User: One arginine stands out on the surface of the bacterial toxin RelE: a positive charge on a helix, with leucine and alanine close by. What does a nanobody need in order to sit there? These are the two chains to start from.
Target, addiction module toxin RelE: MKVIIDDDTYKLLDSLNAKEYAKCLRIIGLLEEHGQVLGMPQSRYISDGLLELRVRGKRELRMFYFFHNKSAFIIHSFIKKTQNTPPQELRKALKKKSEHLRDYNL
Starting nanobody: QVQLVQSGGGLVQAGGSLRLSCAASVRISSLPLVGWYRQAPGKQRELVADIVGADYINYADSGKGRFTISRDNAKNTVYLQMNRLKPEDTAVYYCHAFRLRGGASLAWGQGTQVTVSS

Structure prediction before any mutation:
Amino acid sequence: MKVIIDDDTYKLLDSLNAKEYAKCLRIIGLLEEHGQVLGMPQSRYISDGLLELRVRGKRELRMFYFFHNKSAFIIHSFIKKTQNTPPQELRKALKKKSEHLRDYNL
Amino acid sequence: QVQLVQSGGGLVQAGGSLRLSCAASVRISSLPLVGWYRQAPGKQRELVADIVGADYINYADSGKGRFTISRDNAKNTVYLQMNRLKPEDTAVYYCHAFRLRGGASLAWGQGTQVTVSS
Repeated sequence: MKVIIDDDTYKLLDSLNAKEYAKCLRIIGLLEEHGQVLGMPQSRYISDGLLELRVRGKRELRMFYFFHNKSAFIIHSFIKKTQNTPPQELRKALKKKSEHLRDYNL
Repeated sequence: QVQLVQSGGGLVQAGGSLRLSCAASVRISSLPLVGWYRQAPGKQRELVADIVGADYINYADSGKGRFTISRDNAKNTVYLQMNRLKPEDTAVYYCHAFRLRGGASLAWGQGTQVTVSS
């Protein structure tokens, strides 16, 4: 499964310490290897075709992604500061997904 | 797109040593993660060791203190030095690399058999 990563997620990855970075790379690698069969505890379905990669540690990281044209698109990522995903992070990810799909106009 | 070609491996008696080599088709210093996995018959593939970025090294508990991962950027090669080998180390060993920039891409070497006799 090809995995495409948005620029803001690259910036987040570059800001991580080495341990966090390693965990993110390994989980992105699992998504590329397993694709749509990747599940808990590494990945969870959210809603509206949006899924999250789950990175545990001192800081909890989330990378929202969706599948399109046999590829996975990581389009929104953040450091989780509360137990629940903030609604604004979800809304931003869904907006980015809609914009991305409109650009493909298919 | 990243090709990994492995060499080394074979049969060795318990207590012996082997050095595994893995040559990359791209500049290995540009790969954010390179490492080694192994898979014994009937078991799931498991991490042995990896290098993240310039010098962040991880070892699985099973080989910690006995195995050393290294790389030679001039030769585009990553190594796994395995010392004090045990029969439990018998497995197919796989070189592994991850390219992030220009699209995420996972690469595996062809695998090499390591057999440790008692």

Reply: That arginine is the target's R26, next to L25 and a short step from A22. Y21 and A18 lie further back along the chain, and the acidic pair E32 and E33 lies further on. A binder therefore meets greasy patches and charges of both signs. RelE itself is the toxin half of a toxin–antitoxin pair. Numbers here simply count along each chain, so they are not standard antibody numbering. All the structures and outcomes are computed, not measured, and an experiment could disagree with them.

User: Begin with a double substitution, P32K in the binder's CDR1 and L106K in its CDR3. What do the old residues touch?

Reply: That is unknown, because the model doesn't settle on a placement for the starting nanobody. The variant is inferior by the score, so the starting design stays. Its own placement is just as uncertain, so no contacts explain the drop. Perhaps two long, charged side chains are a poor exchange for two greasy ones, but the pair can't show which lysine matters more.

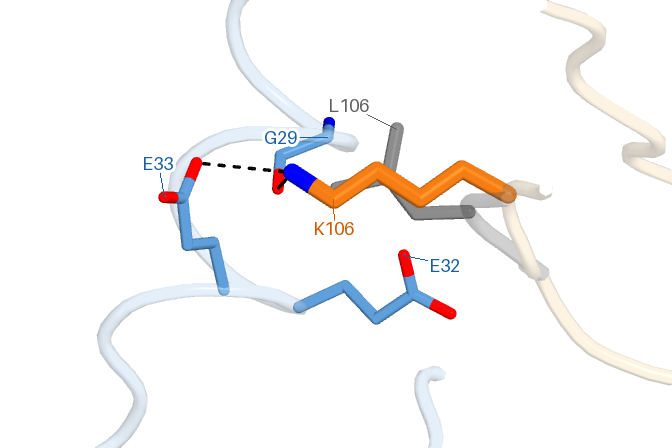
L106K near the target's G29, E32 and E33, with the old side chain in gray, the new one in orange and the target's residues in blue. Here and below, any dashes link polar atoms that lie close in one sampled model; some don't hold up in repeat predictions, and the text doesn't count them.

User: Go back to the starting design and change one CDR2 residue, Y56Q. That swaps an aromatic ring for a polar amide.

Reply: The contacts of Y56 are still unresolved at this point. With Q56 the modelled interaction gets weaker, and the starting design is kept again. No reliable contacts appear for Q56 either. The loss of a broad ring is a plausible cause, though only an inference.

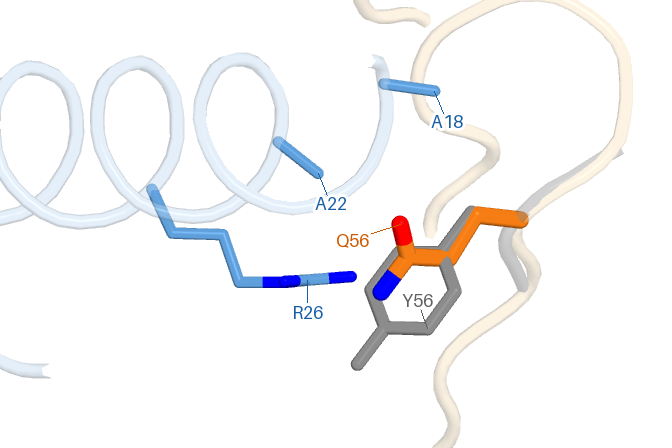
Y56Q near the target's A18, A22 and R26, with the old binder laid onto the new pose.

User: What about a gentler substitution, L33I in CDR1? Both side chains are greasy and the same size.

Reply: L33 has no dependable contacts to compare. Even so, the variant ranks below the starting design, which remains the reference. The placement is still unsettled, so the contacts give no reason. What differs is shape, since isoleucine branches closer to the backbone, and that may matter here.

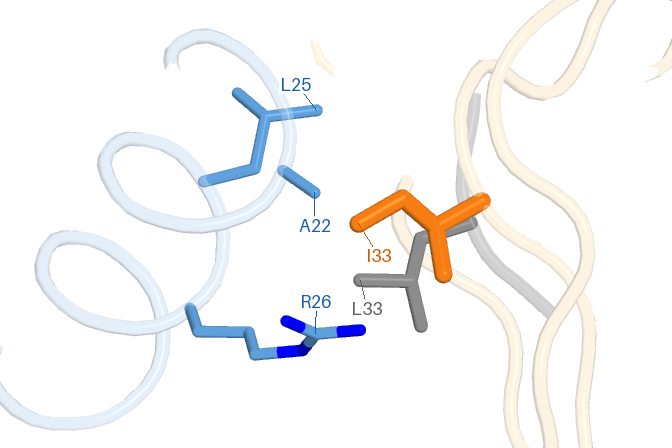
L33I near the target's A22, L25 and R26.

User: Return to position 32, this time with a small residue: P32A, alone.

Reply: P32, like the others, has no trusted contacts in the starting design. This variant is superior by the score and becomes the best design so far. The model now places the nanobody with confidence, and A32 rests against the target's Y21 and L25. A small, greasy side chain probably lets the loop come close to those two residues.

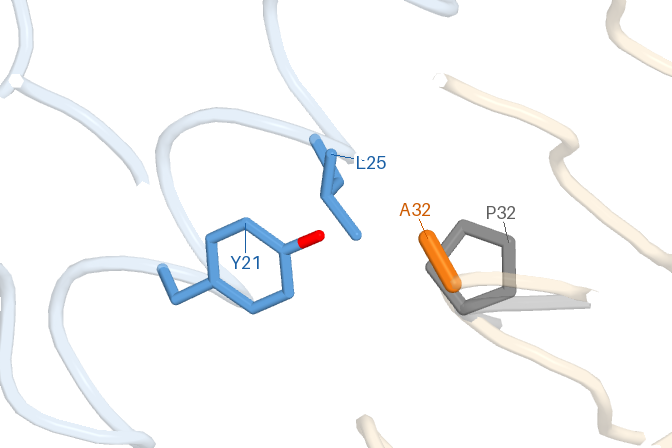
P32A beside the target's Y21 and L25.

User: Now there are contacts to reason from. In CDR3, F98 lies against the target's L25 and I28. What does F98L do?

Reply: It makes next to no difference: the variant scores level with the best design so far, which therefore keeps F98. L98 still touches L25 but no longer reaches I28. Nearby, the binder's L100 gains the target's I5 and loses L13. A smaller greasy residue seems to do much the same job as the ring, with gains and losses roughly cancelling.

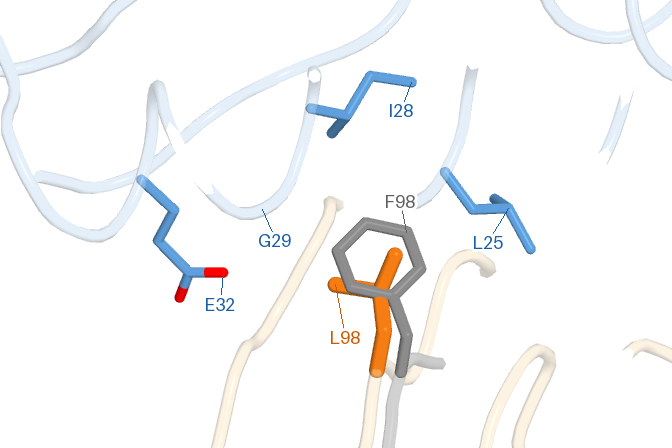
F98L among the target's L25, I28, G29 and E32.

User: Keep F98L in play and add N58D in CDR2. N58 only grazes the target's A22 and R26.

Reply: Together the two substitutions make a superior variant, and both are carried forward in the new best design. D58 now forms a salt bridge with the target's R26. L98 again touches L25 alone, L100 again gives up L13, and the binder's W108 comes to rest against E33. F98L by itself changes almost nothing, so the predicted gain points to N58D, either alone or in partnership with L98. A negative charge facing an arginine is the likely reason.

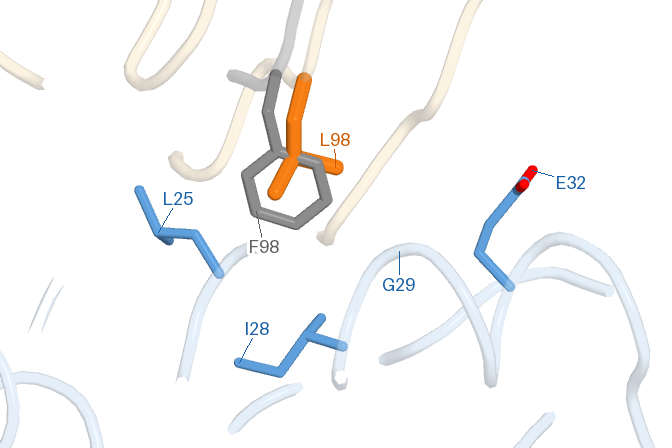
F98L, from the variant that also carries N58D, among the target's L25, I28, G29 and E32.

User: Next come two larger aromatics, L33F in CDR1 and L100Y in CDR3. How busy are those leucines?

Reply: L33 touches the target's L25. L100 does far more: it nestles among I5, Y10, Y21 and L25, and its backbone hydrogen-bonds to Y10. The pair of substitutions is far inferior, and the best design so far stands. The model no longer finds a dependable placement, so the new contacts can't be read. Added bulk is a reasonable suspect, but this variant doesn't say at which position.

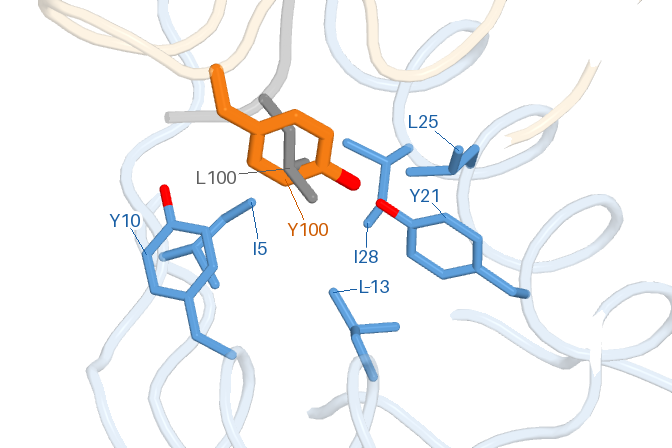
L100Y, laid onto the earlier design's pose, among the target's I5, Y10, L13, Y21, L25 and I28.

User: Then separate them. Leave L33 alone and try L100F, which is aromatic but lacks the hydroxyl.

Reply: L100 starts from the same crowded set of contacts. The variant again falls far below the best design so far, which doesn't change. The confident placement is lost here too. Position 100 is therefore sensitive on its own, and the likely reason is that a ring is too large for the space leucine fills.

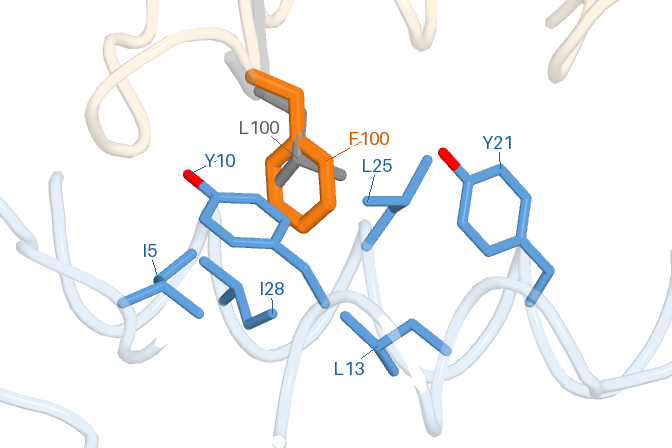
L100F among the target's I5, Y10, L13, Y21, L25 and I28.

User: Two quieter-looking substitutions: Y56F, which removes only a hydroxyl, and L98I, which only moves a branch.

Reply: In the best design so far, Y56 lies over the target's A18 and K19, while L98 touches L25. Small as the edits look, the modelled interaction gets much weaker, and neither is kept. No trustworthy pose remains to show what F56 or I98 would touch. The hydroxyl, the leucine shape or both may matter, and the contacts can't separate them.

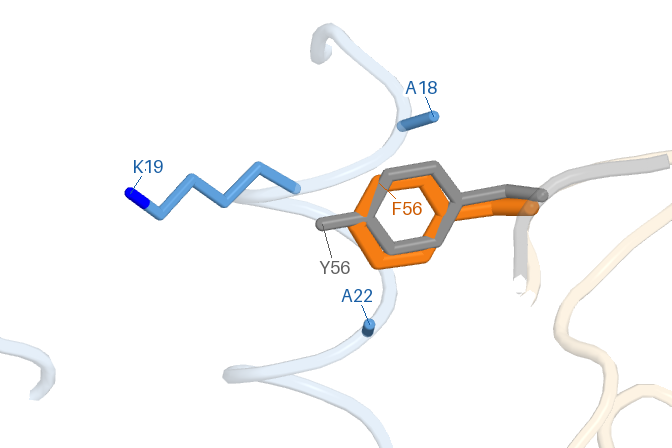
Y56F, from the variant that also carries L98I, near the target's A18, K19 and A22.

User: Look at the far end of CDR3, where L106 sits against the target's G29. Does a ring help there, as L106Y?

Reply: No. The variant is far inferior by the score, and L106 stays in the best design so far. The model can't place Y106 with any confidence. The simplest inference is size: tyrosine is much bulkier than leucine at a spot that lies against a glycine.

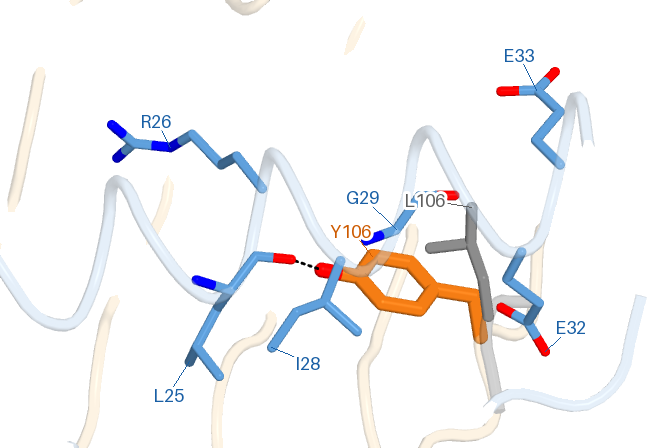
L106Y near the target's L25, R26, I28, G29, E32 and E33.

User: If size is the problem, try something more compact at the same position: L106P. The residue it replaces still touches only G29.

Reply: That variant also drops far below the best design so far, so L106 remains. Again no reliable contacts are left. Being compact is evidently not enough. Proline's ring ties its side chain to the backbone, and that rigidity may not suit this part of the loop.

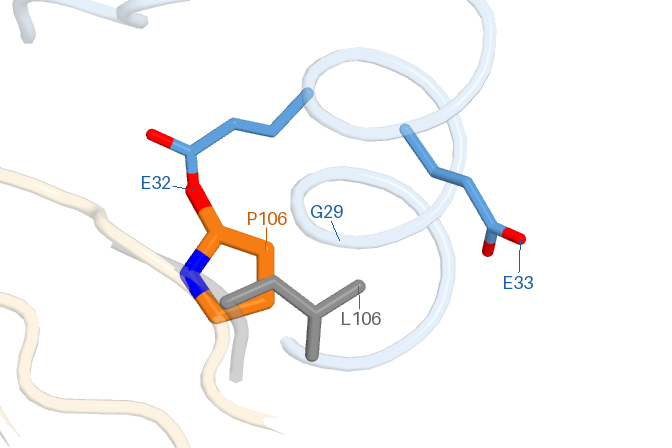
L106P near the target's G29, E32 and E33.

User: Now a pair: A32P, which restores the original CDR1 residue, and Y56A, which strips the CDR2 ring away. A32 touches the target's L25, and Y56 covers A18 and K19.

Reply: The pair is far inferior, and the best design so far keeps both A32 and Y56. The confident pose disappears, so the new residues have no readable contacts. Losing the tyrosine's broad surface fits the result, and so does returning to proline, which also ranks lower than alanine in the starting design. The shares can't be divided.

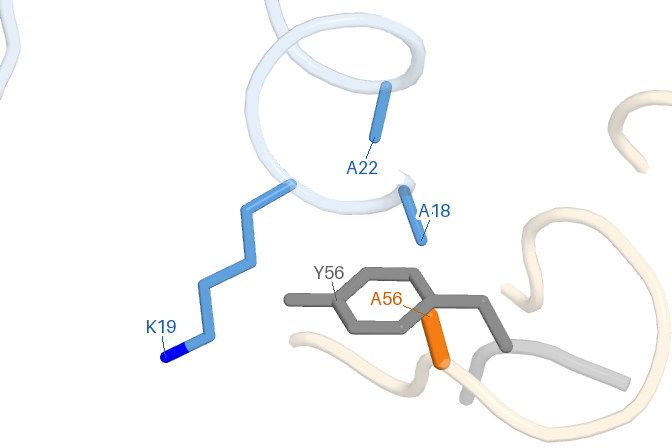
Y56A, from the variant that also carries A32P, near the target's A18, K19 and A22.

User: Back to position 106 with another compact residue, L106V. The leucine's only contact there is still G29.

Reply: This one is superior by the score, and V106 enters the best design so far. V106 keeps its contact with G29 and adds one with the target's E32. Valine is smaller than leucine but, unlike proline, has no ring tied to the backbone, which may let it settle closer.

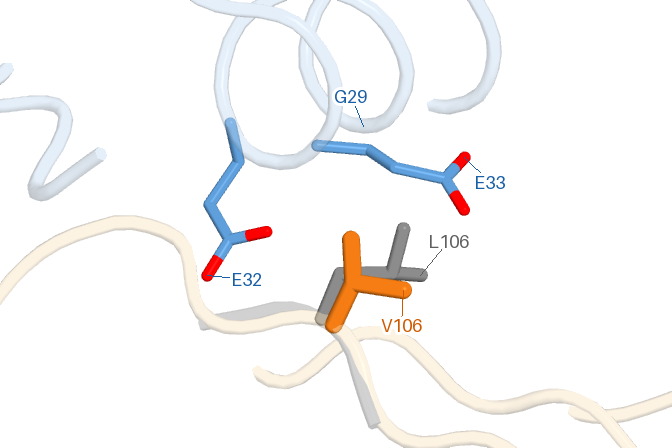
L106V near the target's G29, E32 and E33.

User: Y56F again, now with R101N in CDR3. Y56 currently lies against A18, K19 and A22, and the binder's R101 just grazes the target's Y10.

Reply: The variant is inferior, and neither substitution is kept. F56 still covers A18 and K19 but loses A22, while N101 grazes Y10 much as the arginine did. The backbone hydrogen bond to Y10 passes from L100 to G103. The thinner contact at position 56 may contribute, but with two edits made together the cause stays open.

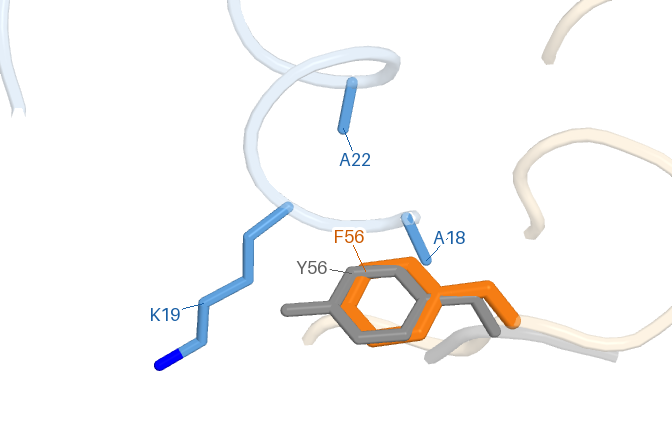
Y56F, from the variant that also carries R101N, near the target's A18, K19 and A22.

User: Next, a charge in CDR3: G102D. The glycine's backbone hydrogen-bonds to the target's K2. Would an acid near that lysine do more?

Reply: By the score it does neither better nor worse, so the best design so far keeps G102. D102 only skims K2 and I4, with no salt bridge modelled, and L100 loses its backbone hydrogen bond to Y10. Opposite charges near each other may offset the lost hydrogen bonds, though the contacts don't prove it.

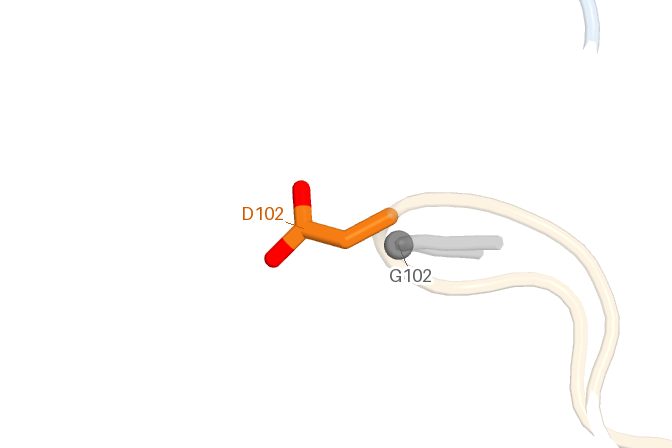
G102D, with no target residue close enough to be drawn.

User: Two CDR2 substitutions together: D50G and Y56N. D50 forms a salt bridge with the target's R26, and Y56 still lies on A18, K19 and A22.

Reply: The modelled interaction gets weaker, and the best design so far is unchanged. G50 has no lasting contact with the target, and N56 holds on to A18 alone. An acid facing R26 and a broad ring are both gone, and either loss could explain the result.

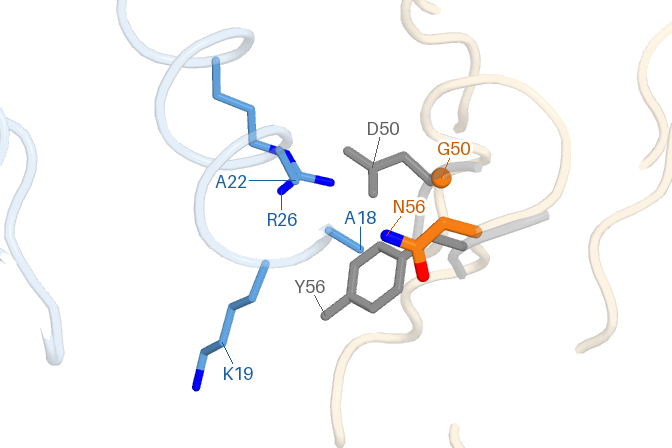
Y56N and D50G near the target's A18, K19, A22 and R26.

User: Finally for CDR1, L33M with V34I. L33 touches the target's L25, and V34 has no steady contact with the target.

Reply: The pair is superior by the score, and both substitutions join the best design so far. M33 reaches A22, L25 and R26, while I34 still makes no steady contact. V106 also gains the target's E33. Methionine's long, unbranched side chain is the likely source of the extra reach, though I34 could be helping from within the binder.

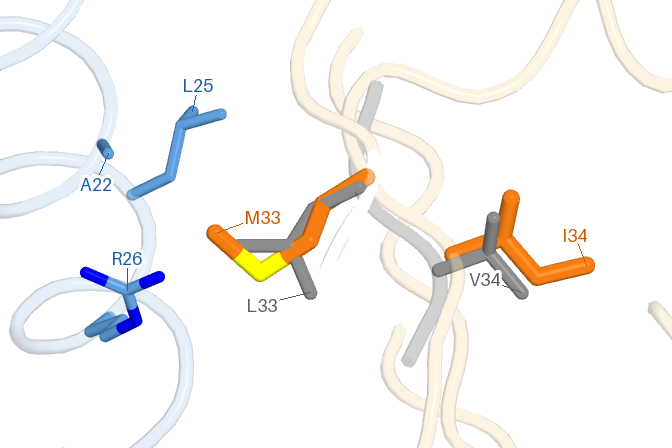
L33M and V34I near the target's A22, L25 and R26.

User: So which design ends up on top, and how far is it from the start?

Reply: It is this last variant, which carries P32A, L33M, V34I, N58D, F98L and L106V. It ranks far above the starting nanobody, and its modelled interface is confident. Whether it really binds is unknown.
Final nanobody: QVQLVQSGGGLVQAGGSLRLSCAASVRISSLAMIGWYRQAPGKQRELVADIVGADYIDYADSGKGRFTISRDNAKNTVYLQMNRLKPEDTAVYYCHALRLRGGASVAWGQGTQVTVSS

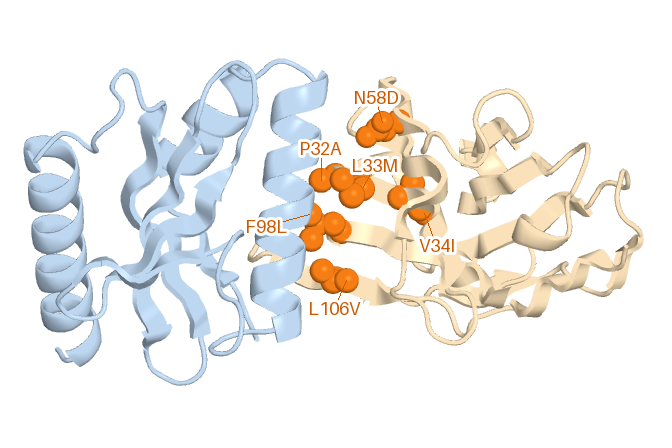
The whole final complex, with the target in pale blue, the binder in pale orange and the side chains that differ from the start as orange spheres.

User: What does this target want from a binder, then?

Reply: The predictions favor acids in CDR2 facing the target's R26. D50 and D58 both form salt bridges with it in the final model. N58D comes with a gain, while the case for D50 is less certain because D50G is only tried alongside Y56N.

Beside that charge, the binder needs greasy side chains of the right shape. At position 32, small alanine against L25 is favored over proline. At 33, long methionine has the widest contact, though it arrives with V34I; isoleucine ranks lower, and phenylalanine fails in a pair. At 98, leucine does about as well as phenylalanine, while isoleucine appears only in a losing pair.

L100 is the center of CDR3, touching I5, Y10 and L25, with its backbone bonded to Y10. Keep leucine there and avoid large rings: phenylalanine alone is enough to spoil the prediction. At 106, valine is favored beside G29, E32 and E33, and tyrosine and proline are best avoided. Lysine there is tried only together with P32K, so its verdict is weaker.

Position 56 favors tyrosine, which lies over A18 and K19. Glutamine does worse alone, and phenylalanine, alanine and asparagine all do worse in pairs. Since phenylalanine keeps the ring, the hydroxyl may count, but no contact shows how.

Other parts of the final interface are seen but hardly tested. The binder's R101 forms a salt bridge with the target's D14, V52 touches Y21 and A22, A104 pairs with V3 through the backbone, and W108 hydrogen-bonds to E33. They are reasonable to keep, with less evidence behind them. Overall, the predictions favor negative charge at R26, compact greasy residues in CDR3, and a tyrosine at the edge.